# Nanobody mutations against a Methylobacterium DUF6894 protein

The target was a DUF6894 domain-containing protein from Methylobacterium.

Target sequence: MPRYYFDIDRGYSLIDNSGMVLHDGKHAHHEALQRAAEFACDANNLRSPGAIVVTVRDGPQSILLTVRLVCVVEGQDLPLGASAP

Starting nanobody, numbered sequentially: QVQLVESGGGLVQPGGSLRLSCAASGFISSIKQIAWFRQAPGKEREGVSWLHLKYNLTTYVDSVKDRFTISRHNANNTVYLQMNMLKPEDTAIYYCAAADSGEPSPRPGEYPYWGQGTQVTVSS

All structures and effects here were computed, not measured, with each effect drawn from a comparison of predicted interfaces.

Trial 1. T58I, in CDR2, was predicted to be deleterious relative to the starting design, which served as the first template. T58 had made a backbone-to-backbone hydrogen bond with target I15 and another hydrogen bond to target N17. Isoleucine kept the backbone pairing but, lacking a hydroxyl, could only rest against N17. Binder N56 also lost its bond to target S18, and binder L57 its contact with target I15, suggesting that threonine helped seat this stretch.

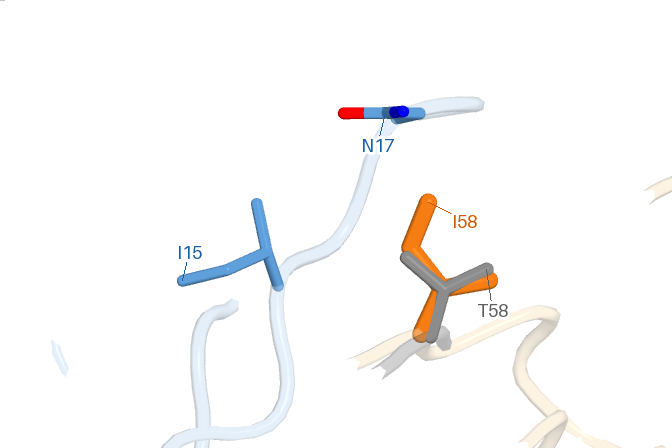
T58I beside target I15 and N17, with the old side chain gray, the new one orange and target residues blue. Dashes in these pictures mark polar contacts in a single prediction; the discussion ignores those that don't recur across predictions.

Trial 2. With Y55W/L57I, both in CDR2, computed binding went down sharply, and the nanobody could not be placed reliably. Y55 had lain against R35, E38 and F39 on a target helix and hydrogen-bonded to E38, while L57 had touched target I8, L14, I15 and D16. Tryptophan adds bulk and isoleucine changes the branching, but this trial could not separate their effects.

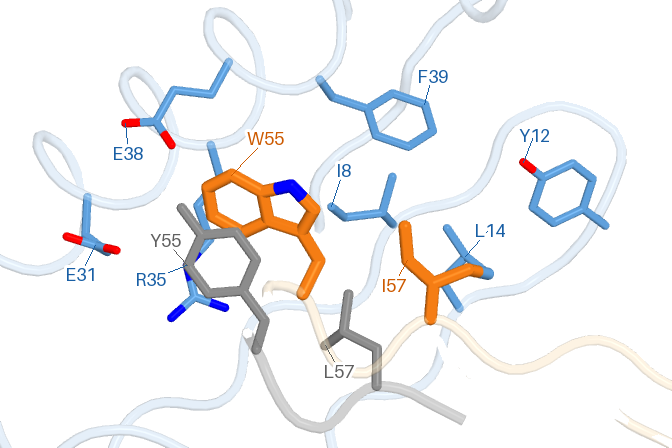
Y55W/L57I with target I8, Y12, L14, E31, R35, E38 and F39.

Trial 3. L57I alone was predicted to bind much more weakly, again without a dependable pose. Isoleucine matches leucine in size and hydrophobicity but branches at the beta carbon, next to the backbone, so the fit against the target strands probably depended on shape. This mutation could account for trial 2 by itself, leaving tryptophan at 55 unresolved.

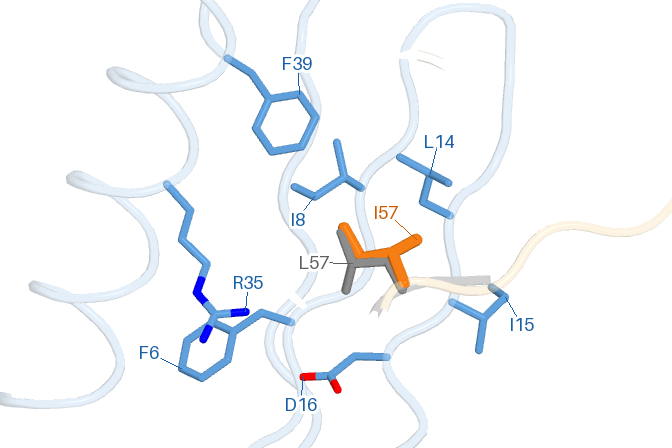
L57I laid onto the template's pose, with target F6, I8, L14, I15, D16, R35 and F39.

Trial 4. Predicted binding was far weaker for N56V/L57I, and the binding mode was uncertain. Valine has no polar group to replace the hydrogen bond from N56 to target S18. Because L57I had been so damaging alone, however, the cost of valine could not be judged.

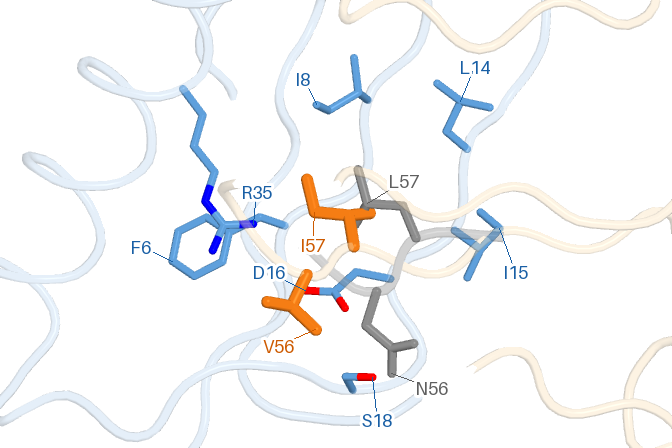
N56V/L57I with target F6, I8, L14, I15, D16, S18 and R35.

Trial 5. L57V was predicted to be strongly deleterious and gave no trustworthy complex. Valine is shorter than leucine and, like isoleucine, beta-branched. Together the two substitutions suggested that the surface around target I8 and L14 needed a side chain that branches farther out.

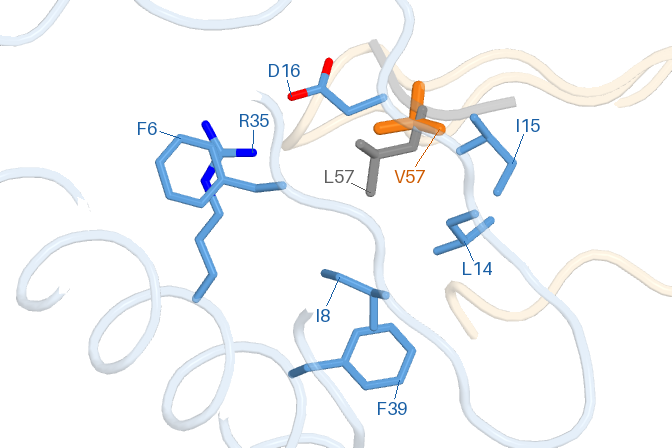
L57V with target F6, I8, L14, I15, D16, R35 and F39.

Trial 6. Y55Q/N56K sent computed binding down steeply, leaving the nanobody's position unsettled. Glutamine can hydrogen-bond but offers no aromatic face to the target helix, and lysine puts a long, charged chain where asparagine had met target S18. Either could have been responsible.

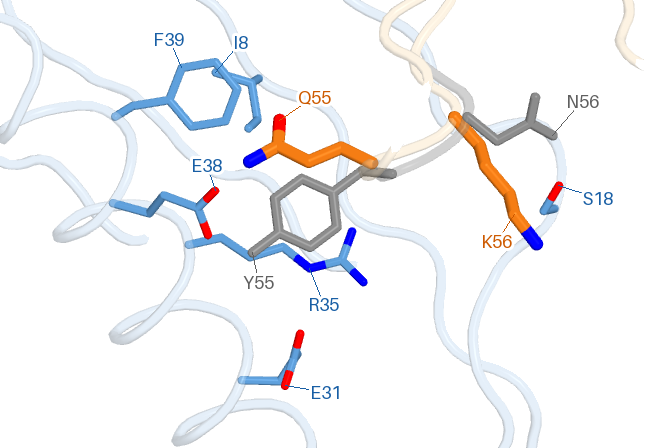
Y55Q/N56K laid onto the template's pose, with target I8, S18, E31, R35, E38 and F39.

Trial 7. P104I, in CDR3, was predicted to bind more tightly and became the template. Isoleucine kept proline's contacts with target Y12 and L14 and added a backbone hydrogen bond to Y12. Replacing proline frees a backbone NH and relaxes the loop, which may have allowed a better fit. In CDR2, binder N56 also gained backbone hydrogen bonds with target N17.

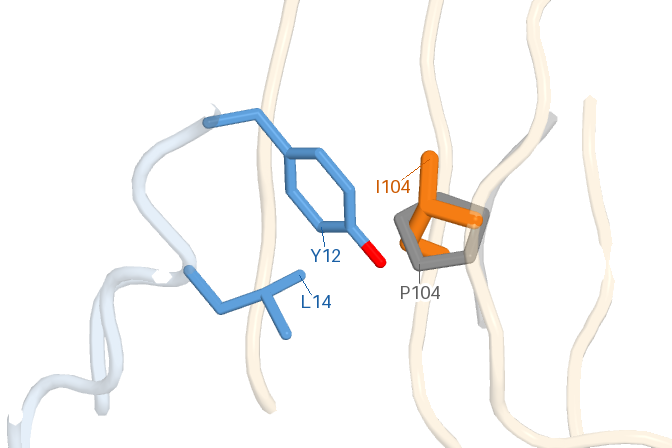
P104I with target Y12 and L14.

Trial 8. The Y55S/N56T variant was predicted to bind far more weakly, with no well-defined pose. Serine is probably too short to cover the helix as tyrosine had, and threonine adds a beta branch at a position that had been bonded to target N17 and S18. Their separate contributions remained unknown.

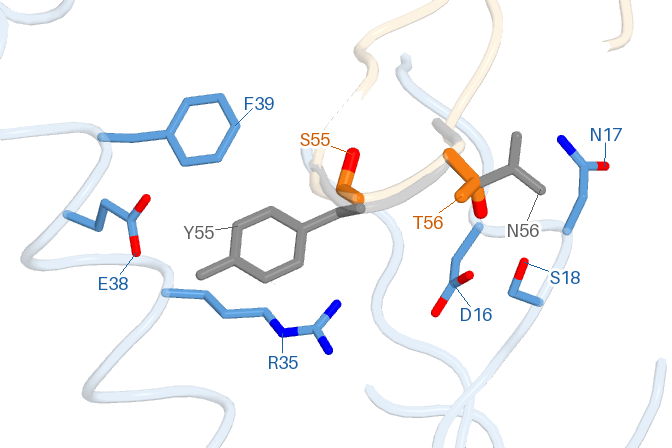
Y55S/N56T laid onto the template's pose, with target D16, N17, S18, R35, E38 and F39.

Trial 9. For S101I, in CDR3, predicted binding was weaker. The template's serine had hydrogen-bonded to target D42, whereas isoleucine only brushed D42 and N44. This acidic, polar patch apparently offered a hydrophobic side chain little in return for the lost bond.

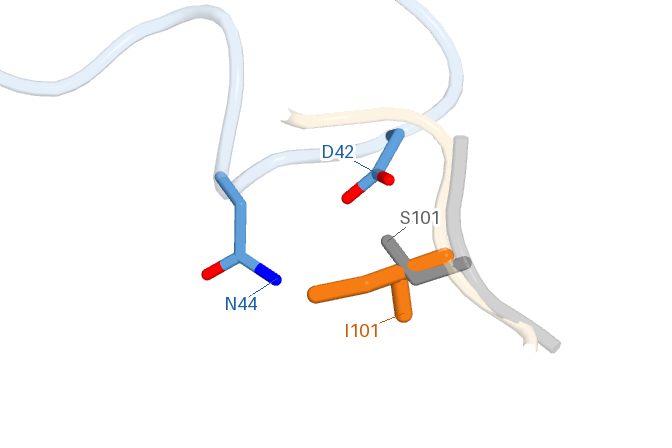
S101I with target D42 and N44.

Trial 10. Y55T was predicted to be severely deleterious, and no reliable pose emerged. This was the only mutation at 55 tested alone. Threonine retains a hydroxyl but lacks the ring and the reach, suggesting that tyrosine mattered for covering target R35, E38 and F39 while also bonding to E38.

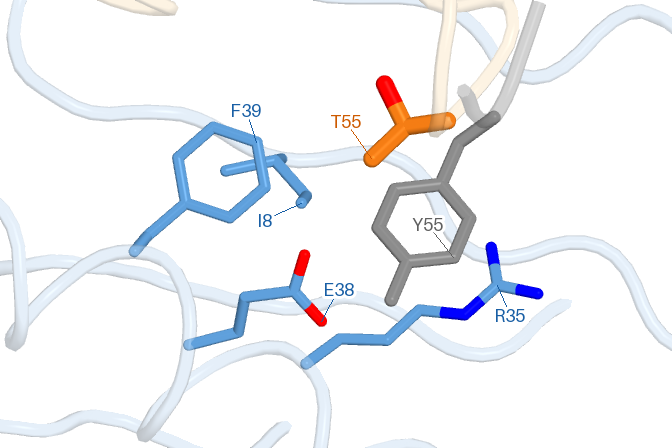
Y55T laid onto the template's pose, with target I8, R35, E38 and F39.

Trial 11. With T58K, computed binding went down drastically and the complex became uncertain. A long, flexible lysine may be unable to reproduce threonine's short hydrogen bond to target N17. It also lacks the beta branch that favors a strand-like backbone, as in the pairing with target I15, which could explain why it fared worse than isoleucine.

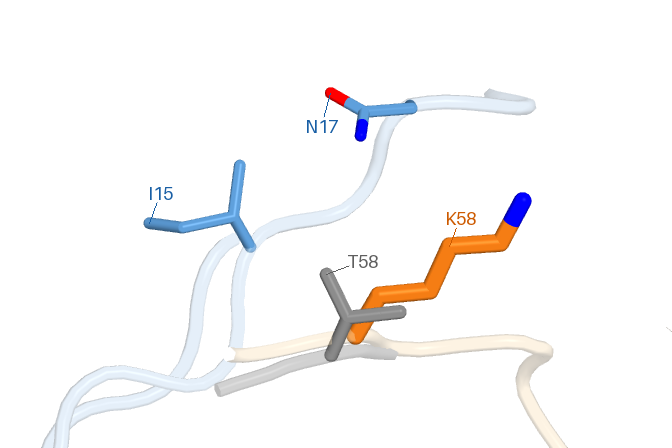
T58K with target I15 and N17.

Trial 12. I104L was predicted to bind more weakly than the template. Leucine only grazed target R10 and L14, giving up isoleucine's packing and backbone bond at target Y12, and binder S101 lost its bond to target D42. Shape again seemed to matter, with the opposite preference to position 57.

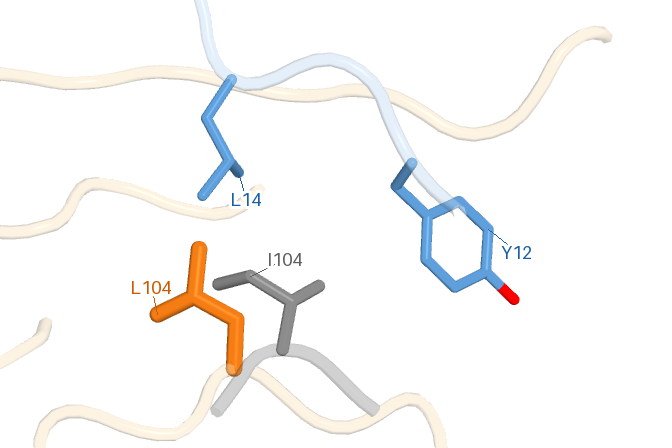
I104L with target Y12 and L14.

Trial 13. Computed binding went up with T59S/S105R, and both mutations entered the template. In CDR2, serine preserved threonine's hydrogen bond to the backbone of target S13 and its contact with target L14. In CDR3, S105 had made no lasting contact, but arginine lay against target Y12, a ring well suited to its long chain and flat cationic tip. Binder I104 let go of Y12, while the backbone of binder G102 gained bonds to target D42 and N45, and that of binder E103 to D42. The contacts pointed to a resettled CDR3, though neither mutation was isolated.

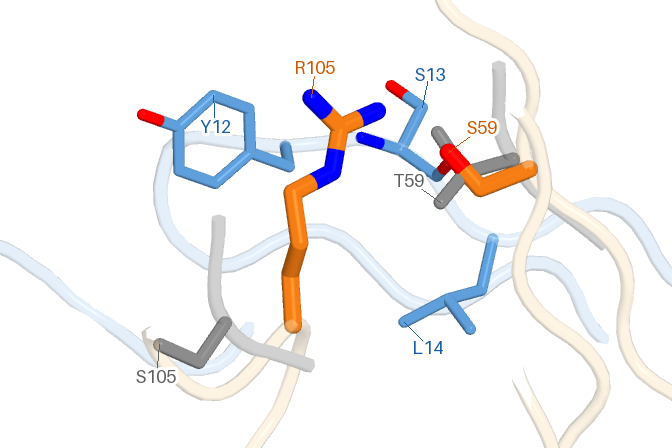
T59S/S105R with target Y12, S13 and L14.

Trial 14. N56S was predicted to be neutral and was not carried forward. Asparagine's hydrogen bond to target S18 gave way to faint contacts with target I15 and S18. That bond therefore seemed dispensable, at least with a small polar replacement.

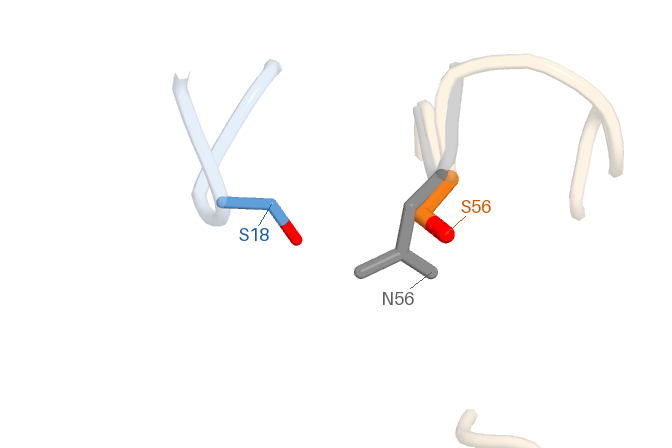
N56S with target S18.

Trial 15. H52Y/R105S left predicted binding about the same, so the template stood. In CDR2, tyrosine kept histidine's contact with target F39 and also reached target L14. Serine at 105 gave up target Y12, which binder E103 and I104 now touched instead. Binder S101 gained a bond to target N44, but two CDR3 backbone bonds and the contact between binder S59 and target L14 disappeared. The mutations may have offset each other, or each may have mattered little.

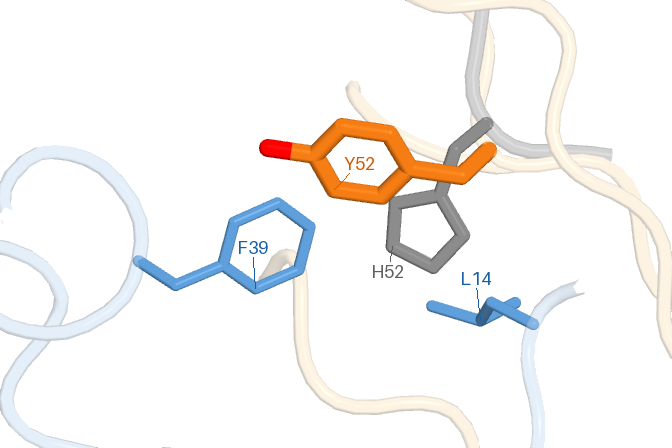
H52Y with target L14 and F39.

Trial 16. H52F was predicted to be beneficial and was kept. Like histidine, phenylalanine rested on target F39, and its less polar ring plausibly made a better partner there. Binder E103 gained a hydrogen bond to target N44 while binder S101 lost its bond to target D42, an exchange that did not clearly explain the gain.

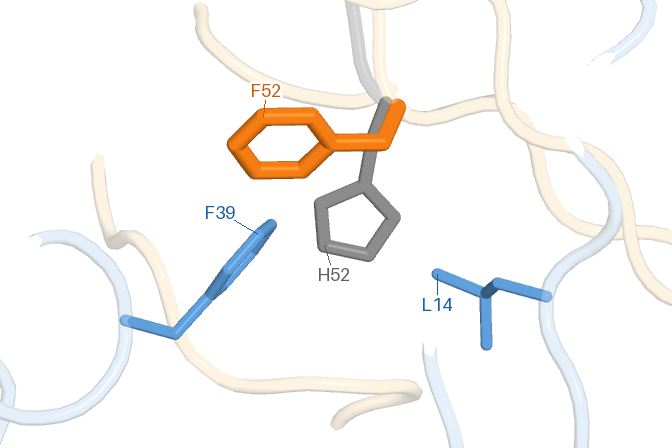
H52F with target L14 and F39.

The best design carried H52F/T59S/P104I/S105R. Its interface was modelled with confidence, and its predicted binding was much stronger than that of the starting nanobody.

Final sequence: QVQLVESGGGLVQPGGSLRLSCAASGFISSIKQIAWFRQAPGKEREGVSWLFLKYNLTSYVDSVKDRFTISRHNANNTVYLQMNMLKPEDTAIYYCAAADSGEIRPRPGEYPYWGQGTQVTVSS

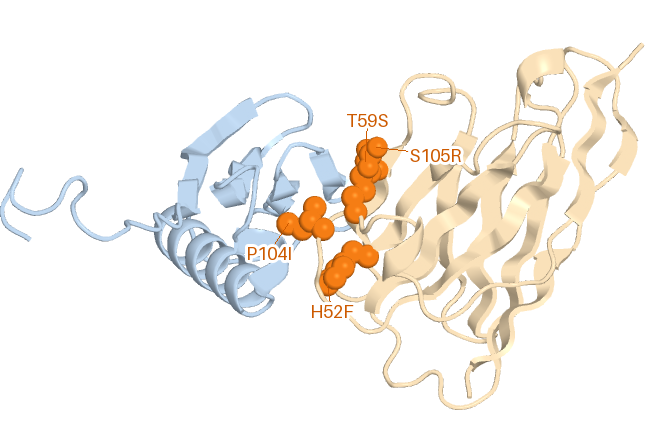
The final complex, with the target pale blue, the binder pale orange and side chains that differ from the start as orange spheres.

Against this target, the predictions favored a CDR2 that bridged the helix and the strands. On the helix side, this meant phenylalanine at 52 against target F39 and tyrosine at 55 across target R35, E38 and F39, with the unvaried binder K54 forming a salt bridge to E38. On the strand side, it meant leucine at 57 against target I8 and L14, threonine at 58 bonded to target I15 and N17, and a small hydroxyl side chain at 59 near target S13. Position 56 accepted asparagine or serine.

In CDR3, the predictions favored isoleucine at 104, which finally nestled among target I8, R10, L14, F39 and N45, with binder G102 and E103 hydrogen-bonding to the target's D42, N44 and N45 patch. Arginine at 105 suited target Y12, although its own benefit was unproven. They disfavored beta-branched residues at 57, replacing the ring at 55 with a small side chain, isoleucine or lysine at 58, isoleucine at 101, and proline or leucine at 104.